Client: The target is a rhodanese domain-containing protein from Pseudomonadota.

Target sequence: MTQNQDPAVHEISVDEFDEFIENHETLVILDVREPAEHAAAHIPRSVNVPLDLLAAAATAGTPTTNPALAGAREKTIVIYCADGSTSRKAVALLQARGFERVYCLAGGLAHWRAAGQAVIAEDA

Starting minibinder sequence: SAREELIERLKEFALRELRRRGRLRLLEELPESVQRDLLTRVARFMIRKGAGDPEVRRRSMEMLERMIERAHARAQ

The predicted pose of the binder on its target:
């Protein structure tokens, strides 16, 4: 069975993500790492929803619904983790719940930082 | 303005590069509003990153080709 959801199509580079931000699209940036990692350093404007809580956070109309996801099924969402290794699972998770424009950042926060992009960090 | 003129010249550059790479028809198959949007976005990206740098131009064209691919995938 061939799916139209090739991981390469949903994986975006640092340049592409940088352009998404500057294009002023309505954009939801999700950090699926643990809260301590987010607090230590994260991409500006990102919302932290740990991967193991994402399904509950994305389910509409419940006490666990995350406000950032509650109207975002038609918004562009970019998901990142530390090194890109787990973000594909998060993309699939949201797609299963009706989110249409979901991407993950290739190489995660590590590549974003290596490219000299802006980060909010405790010791910055 | 000078910025608007540079944007238009960079759009023309991008079109010539897509033609050279055999990718121009893929862009032209998209709705005209989408074509204009993608060309404007890549031109703005080049200006912000340094349009005079050949490496920036190369990366920008790679980005544009991926944007075109995604636009086609979304049309289905």
């Amino acid at each position: 069975m061939t799916q139209n959801q090739d991981p390469a199509v949903h994986e975006i580079s640092v340049d592409e993500f940088d352009e998404f931000i500057e294009n002023h699209e309505t954009l939801v940036i999700l950090d699926v790492r643990e809260p301590a990692e987010h607090a230590a350093a994260h991409i500006p404007r990102s919302v932290n929803v740990p991967l193991d809580l994402l399904a509950a956070a994305a389910t509409a109309g419940t006490p666990t619904t995350n406000p950032a996801l509650a109207g975002a099924r038609e918004k562009t969402i970019v998901i990142y983790c530390a090194d890109g290794s787990t973000s594909r699972k998060a993309v699939a998770l949201l797609q299963a719940r009706g989110f249409e424009r979901v991407y993950c950042l290739a190489g995660g926060l590590a590549h974003w930082r290596a490219a000299g992009q802006a980060v909010i960090a405790e010791d910055a | 303005s000078a910025r608007e003129e540079l944007i238009e010249r960079l759009k023309e550059f991008a079109l010539r590069e897509l033609r050279r790479r055999g990718r121009l028809r893929l862009l032209e198959e998209l709705p005209e509003s989408v074509q204009r949007d993608l060309l404007t976005r890549v031109a703005r990206f080049m200006i912000r990153k340094g349009a005079g740098d050949p490496e920036v131009r190369r990366r920008s064209m790679e980005m544009l080709e991926r944007m075109i691919e995604r636009a086609h995938a979304r049309a289905q």

Consultant: All the structures and outcomes we discuss are computed, not measured in an experiment.

Client: True or false: with R48I, the binder no longer binds the target as well as the starting design.

Consultant: True, it is predicted to bind far less well. Arg48, in the binder's third helix, forms a salt bridge with the target's Asp18 and packs against its Glu22. With isoleucine, no reliable complex emerges. A short, oily side chain probably cannot replace a long, positive one beside these acids.

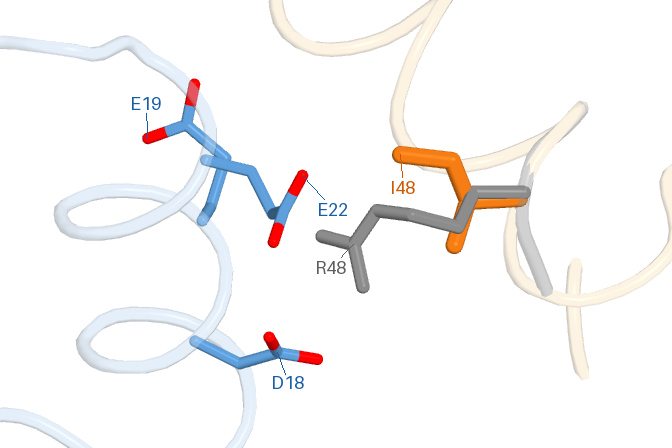
R48I overlaid on the earlier pose near target Asp18, Glu19 and Glu22, with the old side chain gray, the new one orange and target residues blue. The close-ups each come from a single predicted structure, whose polar contacts are dashed; the text follows the consensus of the predictions, so the two can differ.

Client: Is the R70E variant going to bind the target worse?

Consultant: Yes, far worse in the prediction. Arg70, in the binder's fourth helix, pairs with the target's Glu16 and lies against its Val9 and Tyr103. The glutamate variant has no dependable binding position, plausibly because attraction to Glu16 turns into repulsion.

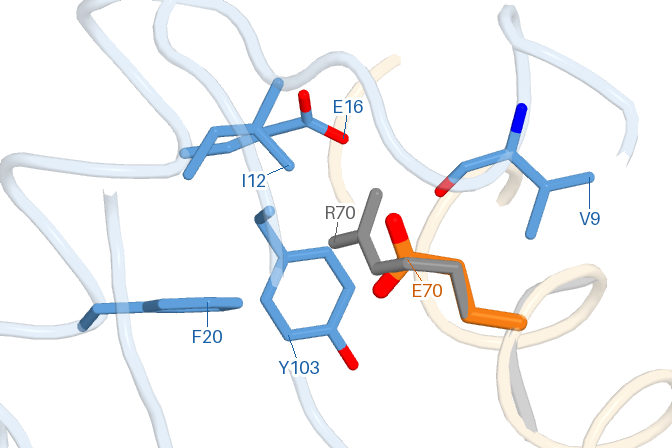
R70E overlaid on the earlier pose near target Val9, Ile12, Glu16, Phe20 and Tyr103.

Client: Relative to the starting design, is the A73Y variant a tighter or a looser binder?

Consultant: Tighter, as modelled, so it becomes the best design so far. Ala73, in the binder's fourth helix, only grazes the target's Val9, whereas tyrosine packs against it. The larger ring likely covers nonpolar surface that alanine leaves exposed.

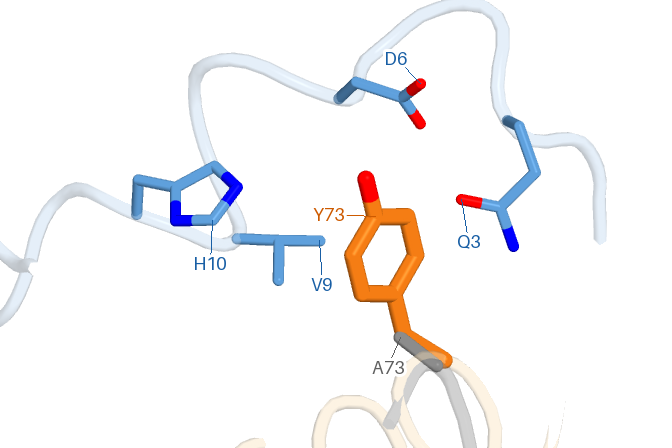
A73Y with target Gln3, Asp6, Val9 and His10.

Client: Should K49R be avoided?

Consultant: Yes, predicted binding drops, so lysine stays. Lys49, in the binder's third helix, forms a salt bridge with the target's Asp18. Arginine keeps it and also reaches the target's Asp15, while the binder's Arg74 gains a hydrogen bond to target Tyr103. These contacts look favorable and do not explain the loss.

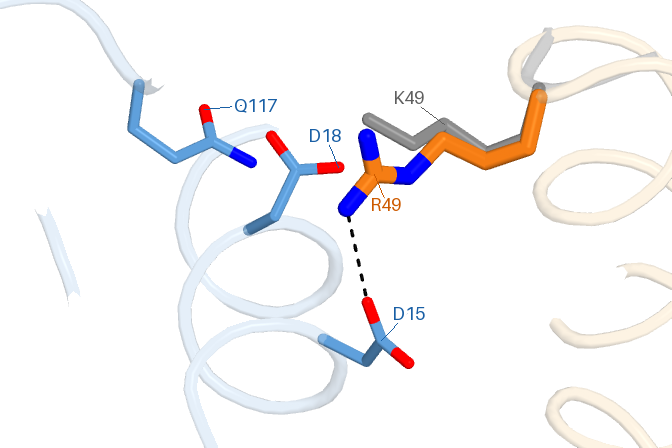
K49R with target Asp15, Asp18 and Gln117.

Client: What's the likely effect of Y73K?

Consultant: Likely a loss in binding, so the binder keeps Tyr73. Lysine still packs against the target's Val9, but a flexible chain with a charged tip may cover that hydrophobic side chain less effectively than a broad ring.

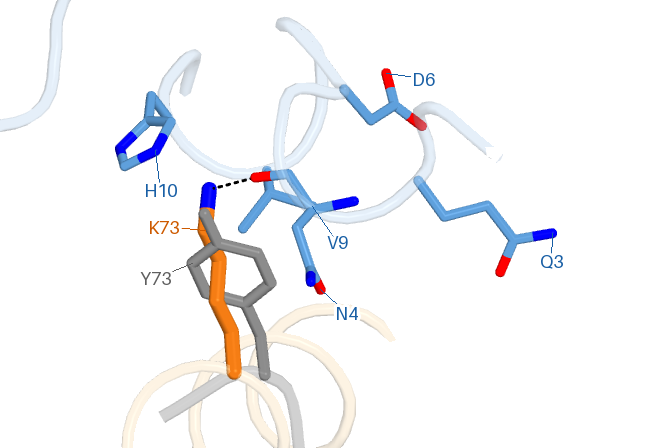
Y73K with target Gln3, Asn4, Asp6, Val9 and His10.

Client: True or false: with R41Q, the binder no longer binds as well as the best design so far.

Consultant: True, it is expected to bind much less well. Arg41, in the binder's third helix, packs against the target's Glu19 and Asn23 and forms a salt bridge with Glu19. The shorter, neutral glutamine just brushes both. The binder's Arg48 picks up a bridge to Glu19, and its Arg70 hydrogen-bonds to the target backbone at Val9 and Glu11, but these apparently do not compensate.

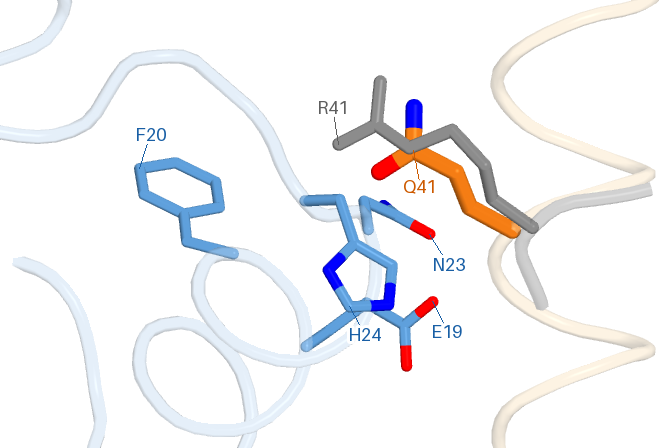
R41Q with target Glu19, Phe20, Asn23 and His24.

Client: Is the M63L variant going to bind the target worse?

Consultant: No, the prediction is better, and M63L joins A73Y in the best design so far. In the binder's fourth helix, Met63 rests against the target's Asp15, Glu16 and Glu19; leucine keeps Glu16 and Glu19. The binder's Arg70 trades packing on target Val9 for Phe20, and its Tyr73 gains packing and a hydrogen bond with target His10. The less flexible leucine may help the helix settle more favorably.

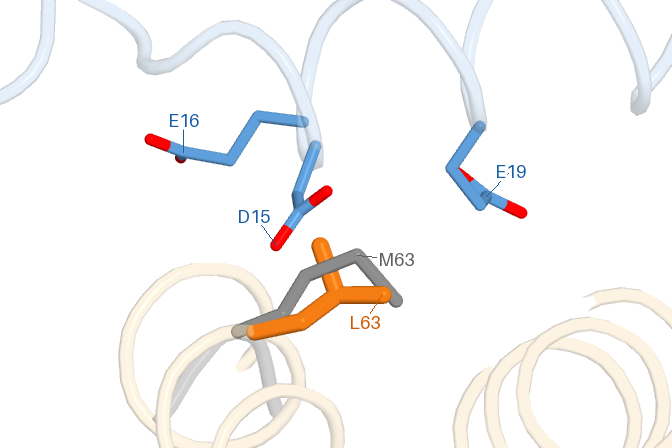
M63L with target Asp15, Glu16 and Glu19.

Client: Relative to the best design so far, is the R59M variant a tighter or a looser binder?

Consultant: Much looser, by the calculation. Arg59, in the binder's fourth helix, forms a salt bridge with the target's Asp15, which methionine hardly reaches. The binder's Met67 gains packing on target Glu19, but the lost charge pair seems to matter more.

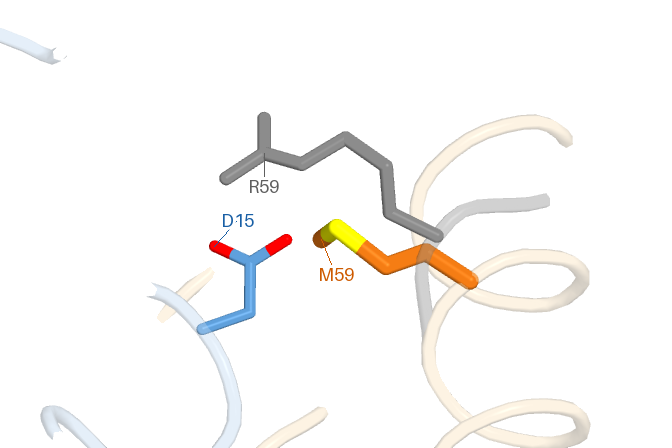
R59M with target Asp15.

Client: With Leu63 now in the binder, should K49R be avoided?

Consultant: Yes, modelled binding drops here too. This time arginine simply reproduces lysine's salt bridge with the target's Asp18. The contacts again offer no explanation, but the two positive residues are not interchangeable here in the predictions.

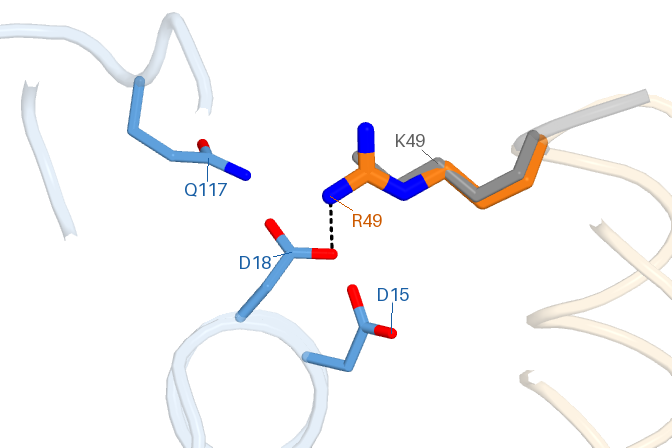
K49R with target Asp15, Asp18 and Gln117.

Client: What's the likely effect of L6E?

Consultant: Likely a gain in binding, and it is carried forward with A73Y and M63L. Position 6 lies in the binder's first helix, where neither leucine nor glutamate holds a steady contact with the target. The binder's Tyr73 even loses its packing on target His10. The contacts do not account for the gain; an indirect effect on the binder's own structure is possible.

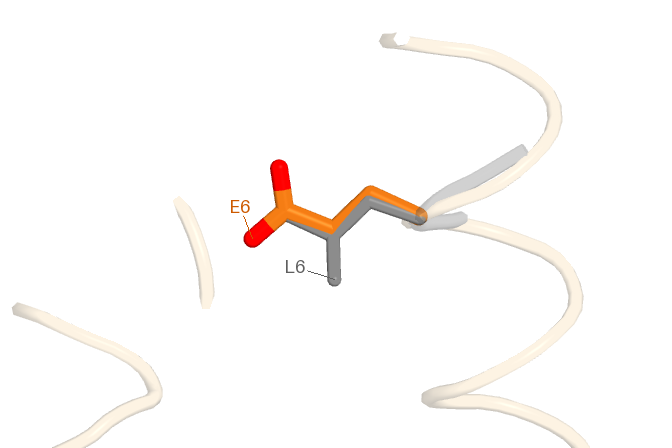
L6E, with no target residue close enough to be drawn.

Client: True or false: with L63P, the binder no longer binds as well as the best design so far.

Consultant: True, predicted binding is far weaker. Proline retains leucine's packing on the target's Glu16 and Glu19 and adds Asp15, but the surroundings rearrange. The binder's Phe45 shifts from target Asp15 toward Asp18 and Glu22, and its Arg41 stops packing on Glu19. Its Arg48 loses the Asp18 salt bridge and gains a hydrogen bond to the Glu22 backbone. Proline cannot donate a backbone hydrogen bond, so it probably distorts the fourth helix and unsettles the neighboring one.

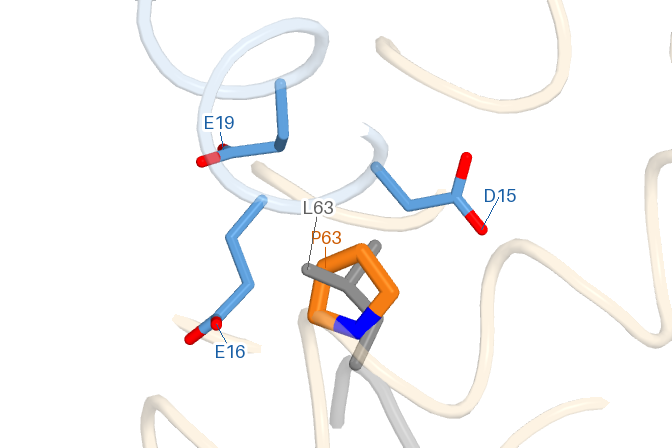
L63P with target Asp15, Glu16 and Glu19.

Client: Is the R74M variant going to bind the target worse?

Consultant: No, about equally in the model, and the substitution is not kept. By now Arg74, late in the binder's fourth helix, only skims the target's Tyr103. Methionine lightly touches both Tyr103 and the target's Arg101, and the binder's Arg70 regains packing on target Val9. This position seems too peripheral for its charge to matter much.

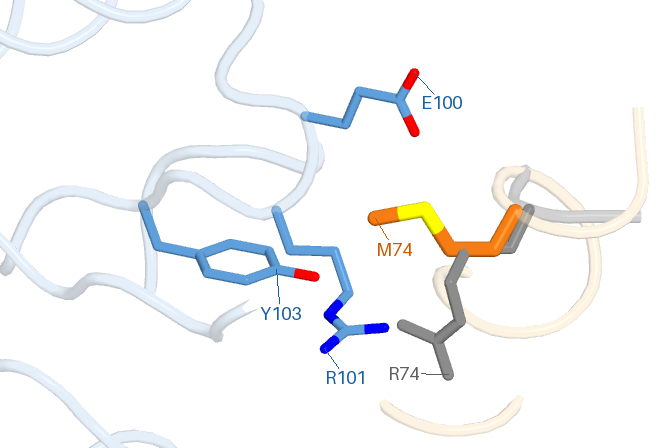
R74M with target Glu100, Arg101 and Tyr103.

Client: Relative to the best design so far, is the D37E variant a tighter or a looser binder?

Consultant: Neither; predicted affinity is about the same, and aspartate stays. Asp37, in the binder's third helix, has no lasting target contact. The longer glutamate just reaches the target's Asn23, and the binder's Met67 gains packing on target Glu19. Keeping the charge while adding such modest contact appears to change little.

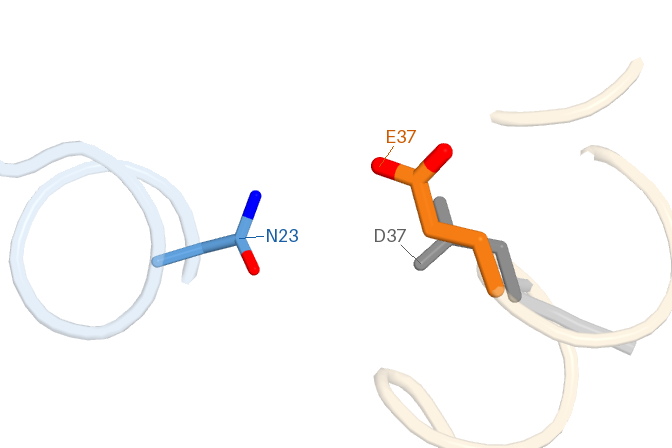
D37E with target Asn23.

Client: Should R66T be avoided?

Consultant: Yes, computed binding falls. Arg66, in the binder's fourth helix, hydrogen-bonds to the target backbone at Ala8 and Glu11, and both packs and pairs its charge with the target's Glu16. Threonine retains only the packing. The binder's Arg70 gains hydrogen bonds to the target backbone at Val9 and Glu11 but leaves Phe20, so it seems only a partial stand-in.

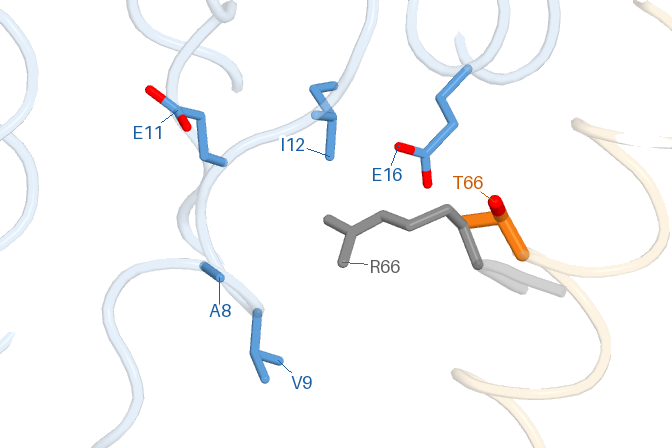
R66T with target Ala8, Val9, Glu11, Ile12 and Glu16.

Client: What's the likely effect of F45N?

Consultant: Likely a loss in binding. Phe45, in the binder's third helix, lies across the target's Asp15 and Glu19. Asparagine reaches only Glu19, and the binder's Arg41 stops packing on that glutamate. The ring probably supplies a broad surface and helps position Arg41.

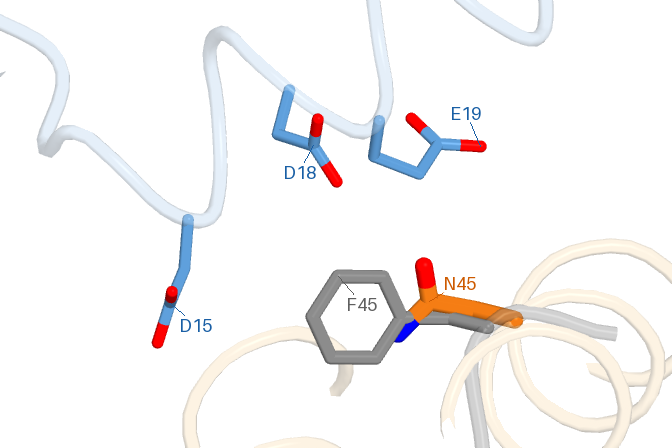
F45N with target Asp15, Asp18 and Glu19.

Client: True or false: with F45R, the binder no longer binds as well as the best design so far.

Consultant: True, it is predicted to bind much less well. Arginine forms a salt bridge with the target's Asp15 but gives up the ring's packing on Asp15 and Glu19. The binder's Arg41 again loses its packing on Glu19, though its Arg70 gains some on target Val9. Both replacements suggest that this site needs the ring's shape more than a polar partner, even among acids.

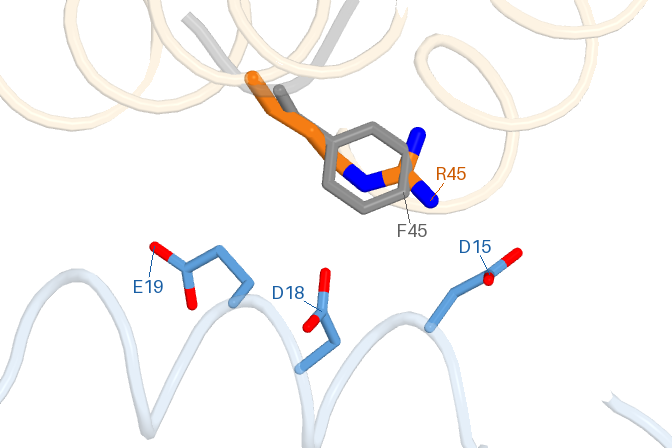
F45R with target Asp15, Asp18 and Glu19.

Client: Is the R41F variant going to bind the target worse?

Consultant: Yes, far worse as modelled. The binder's Arg41 has a salt bridge with the target's Glu19 and packs on Glu19 and Asn23; with phenylalanine, no trustworthy bound arrangement appears. Taken with R41Q, this suggests that neither polarity nor bulk replaces arginine's charge and reach.

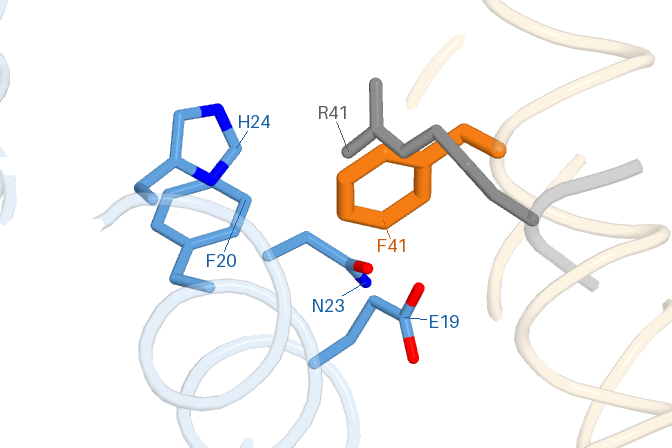
R41F with target Glu19, Phe20, Asn23 and His24.

Client: Relative to the best design so far, is the Q76L variant a tighter or a looser binder?

Consultant: Looser, according to the prediction, so glutamine stays. Position 76 is the binder's terminal residue, just past the fourth helix. Neither side chain makes a steady target contact, so the contacts leave this loss unexplained.

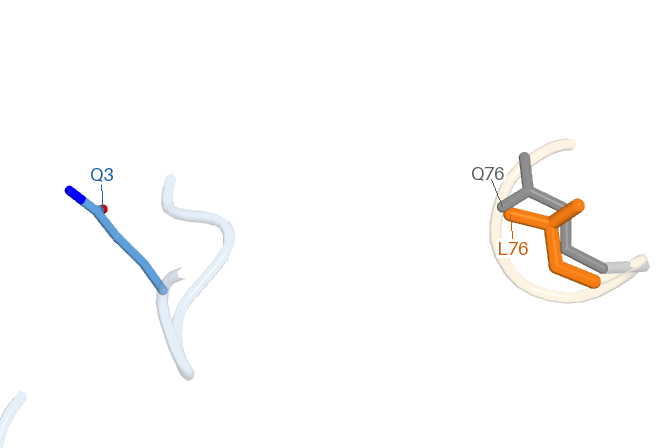
Q76L with target Gln3.

Client: Which design is best overall?

Consultant: The one combining L6E, M63L and A73Y. It is predicted to bind far better than the starting design, and its interface is modelled with confidence.

Final sequence: SAREEEIERLKEFALRELRRRGRLRLLEELPESVQRDLLTRVARFMIRKGAGDPEVRRRSMELLERMIERAHYRAQ

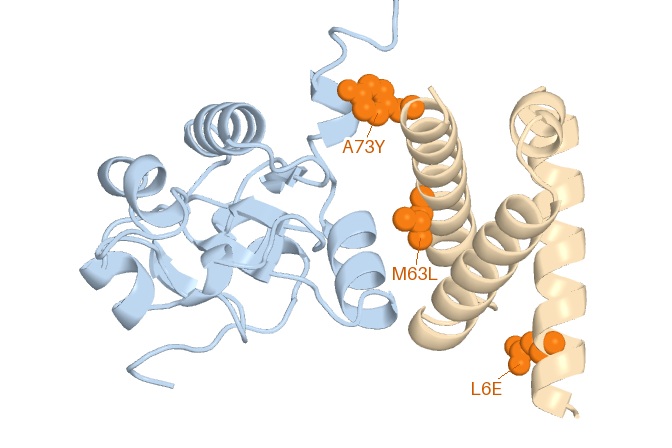
The whole final complex, with the target pale blue, the binder pale orange and the side chains that differ from the start as orange spheres.

Client: What does this target want from a binder?

Consultant: The predictions favor long, positive side chains facing its acidic helix. The binder's Arg41 pairs with target Glu19, Arg48 with Asp18 and Glu22, Lys49 with Asp18, Arg59 with Asp15, and Arg66 and Arg70 with Glu16. Arg66 also grips the target backbone, while Arg70 packs on target Phe20 and Tyr103.

Alongside those charges, they favor well-fitting uncharged residues: the binder's Phe45 across target Asp15 and Glu19, Leu63 against Glu16 and Glu19, and Tyr73 on Val9. Away from the interface, glutamate at binder position 6 and glutamine at 76 are preferred to leucine, for unclear reasons. Positions 37 and 74 tolerate the substitutions tried.

The predictions argue against removing or reversing the charge of the binder's salt-bridging arginines, swapping the rings at 45 and 73 for flexible polar side chains, and putting proline at 63. They also disfavor arginine at 49, so an extra salt bridge alone is no reason to expect tighter binding.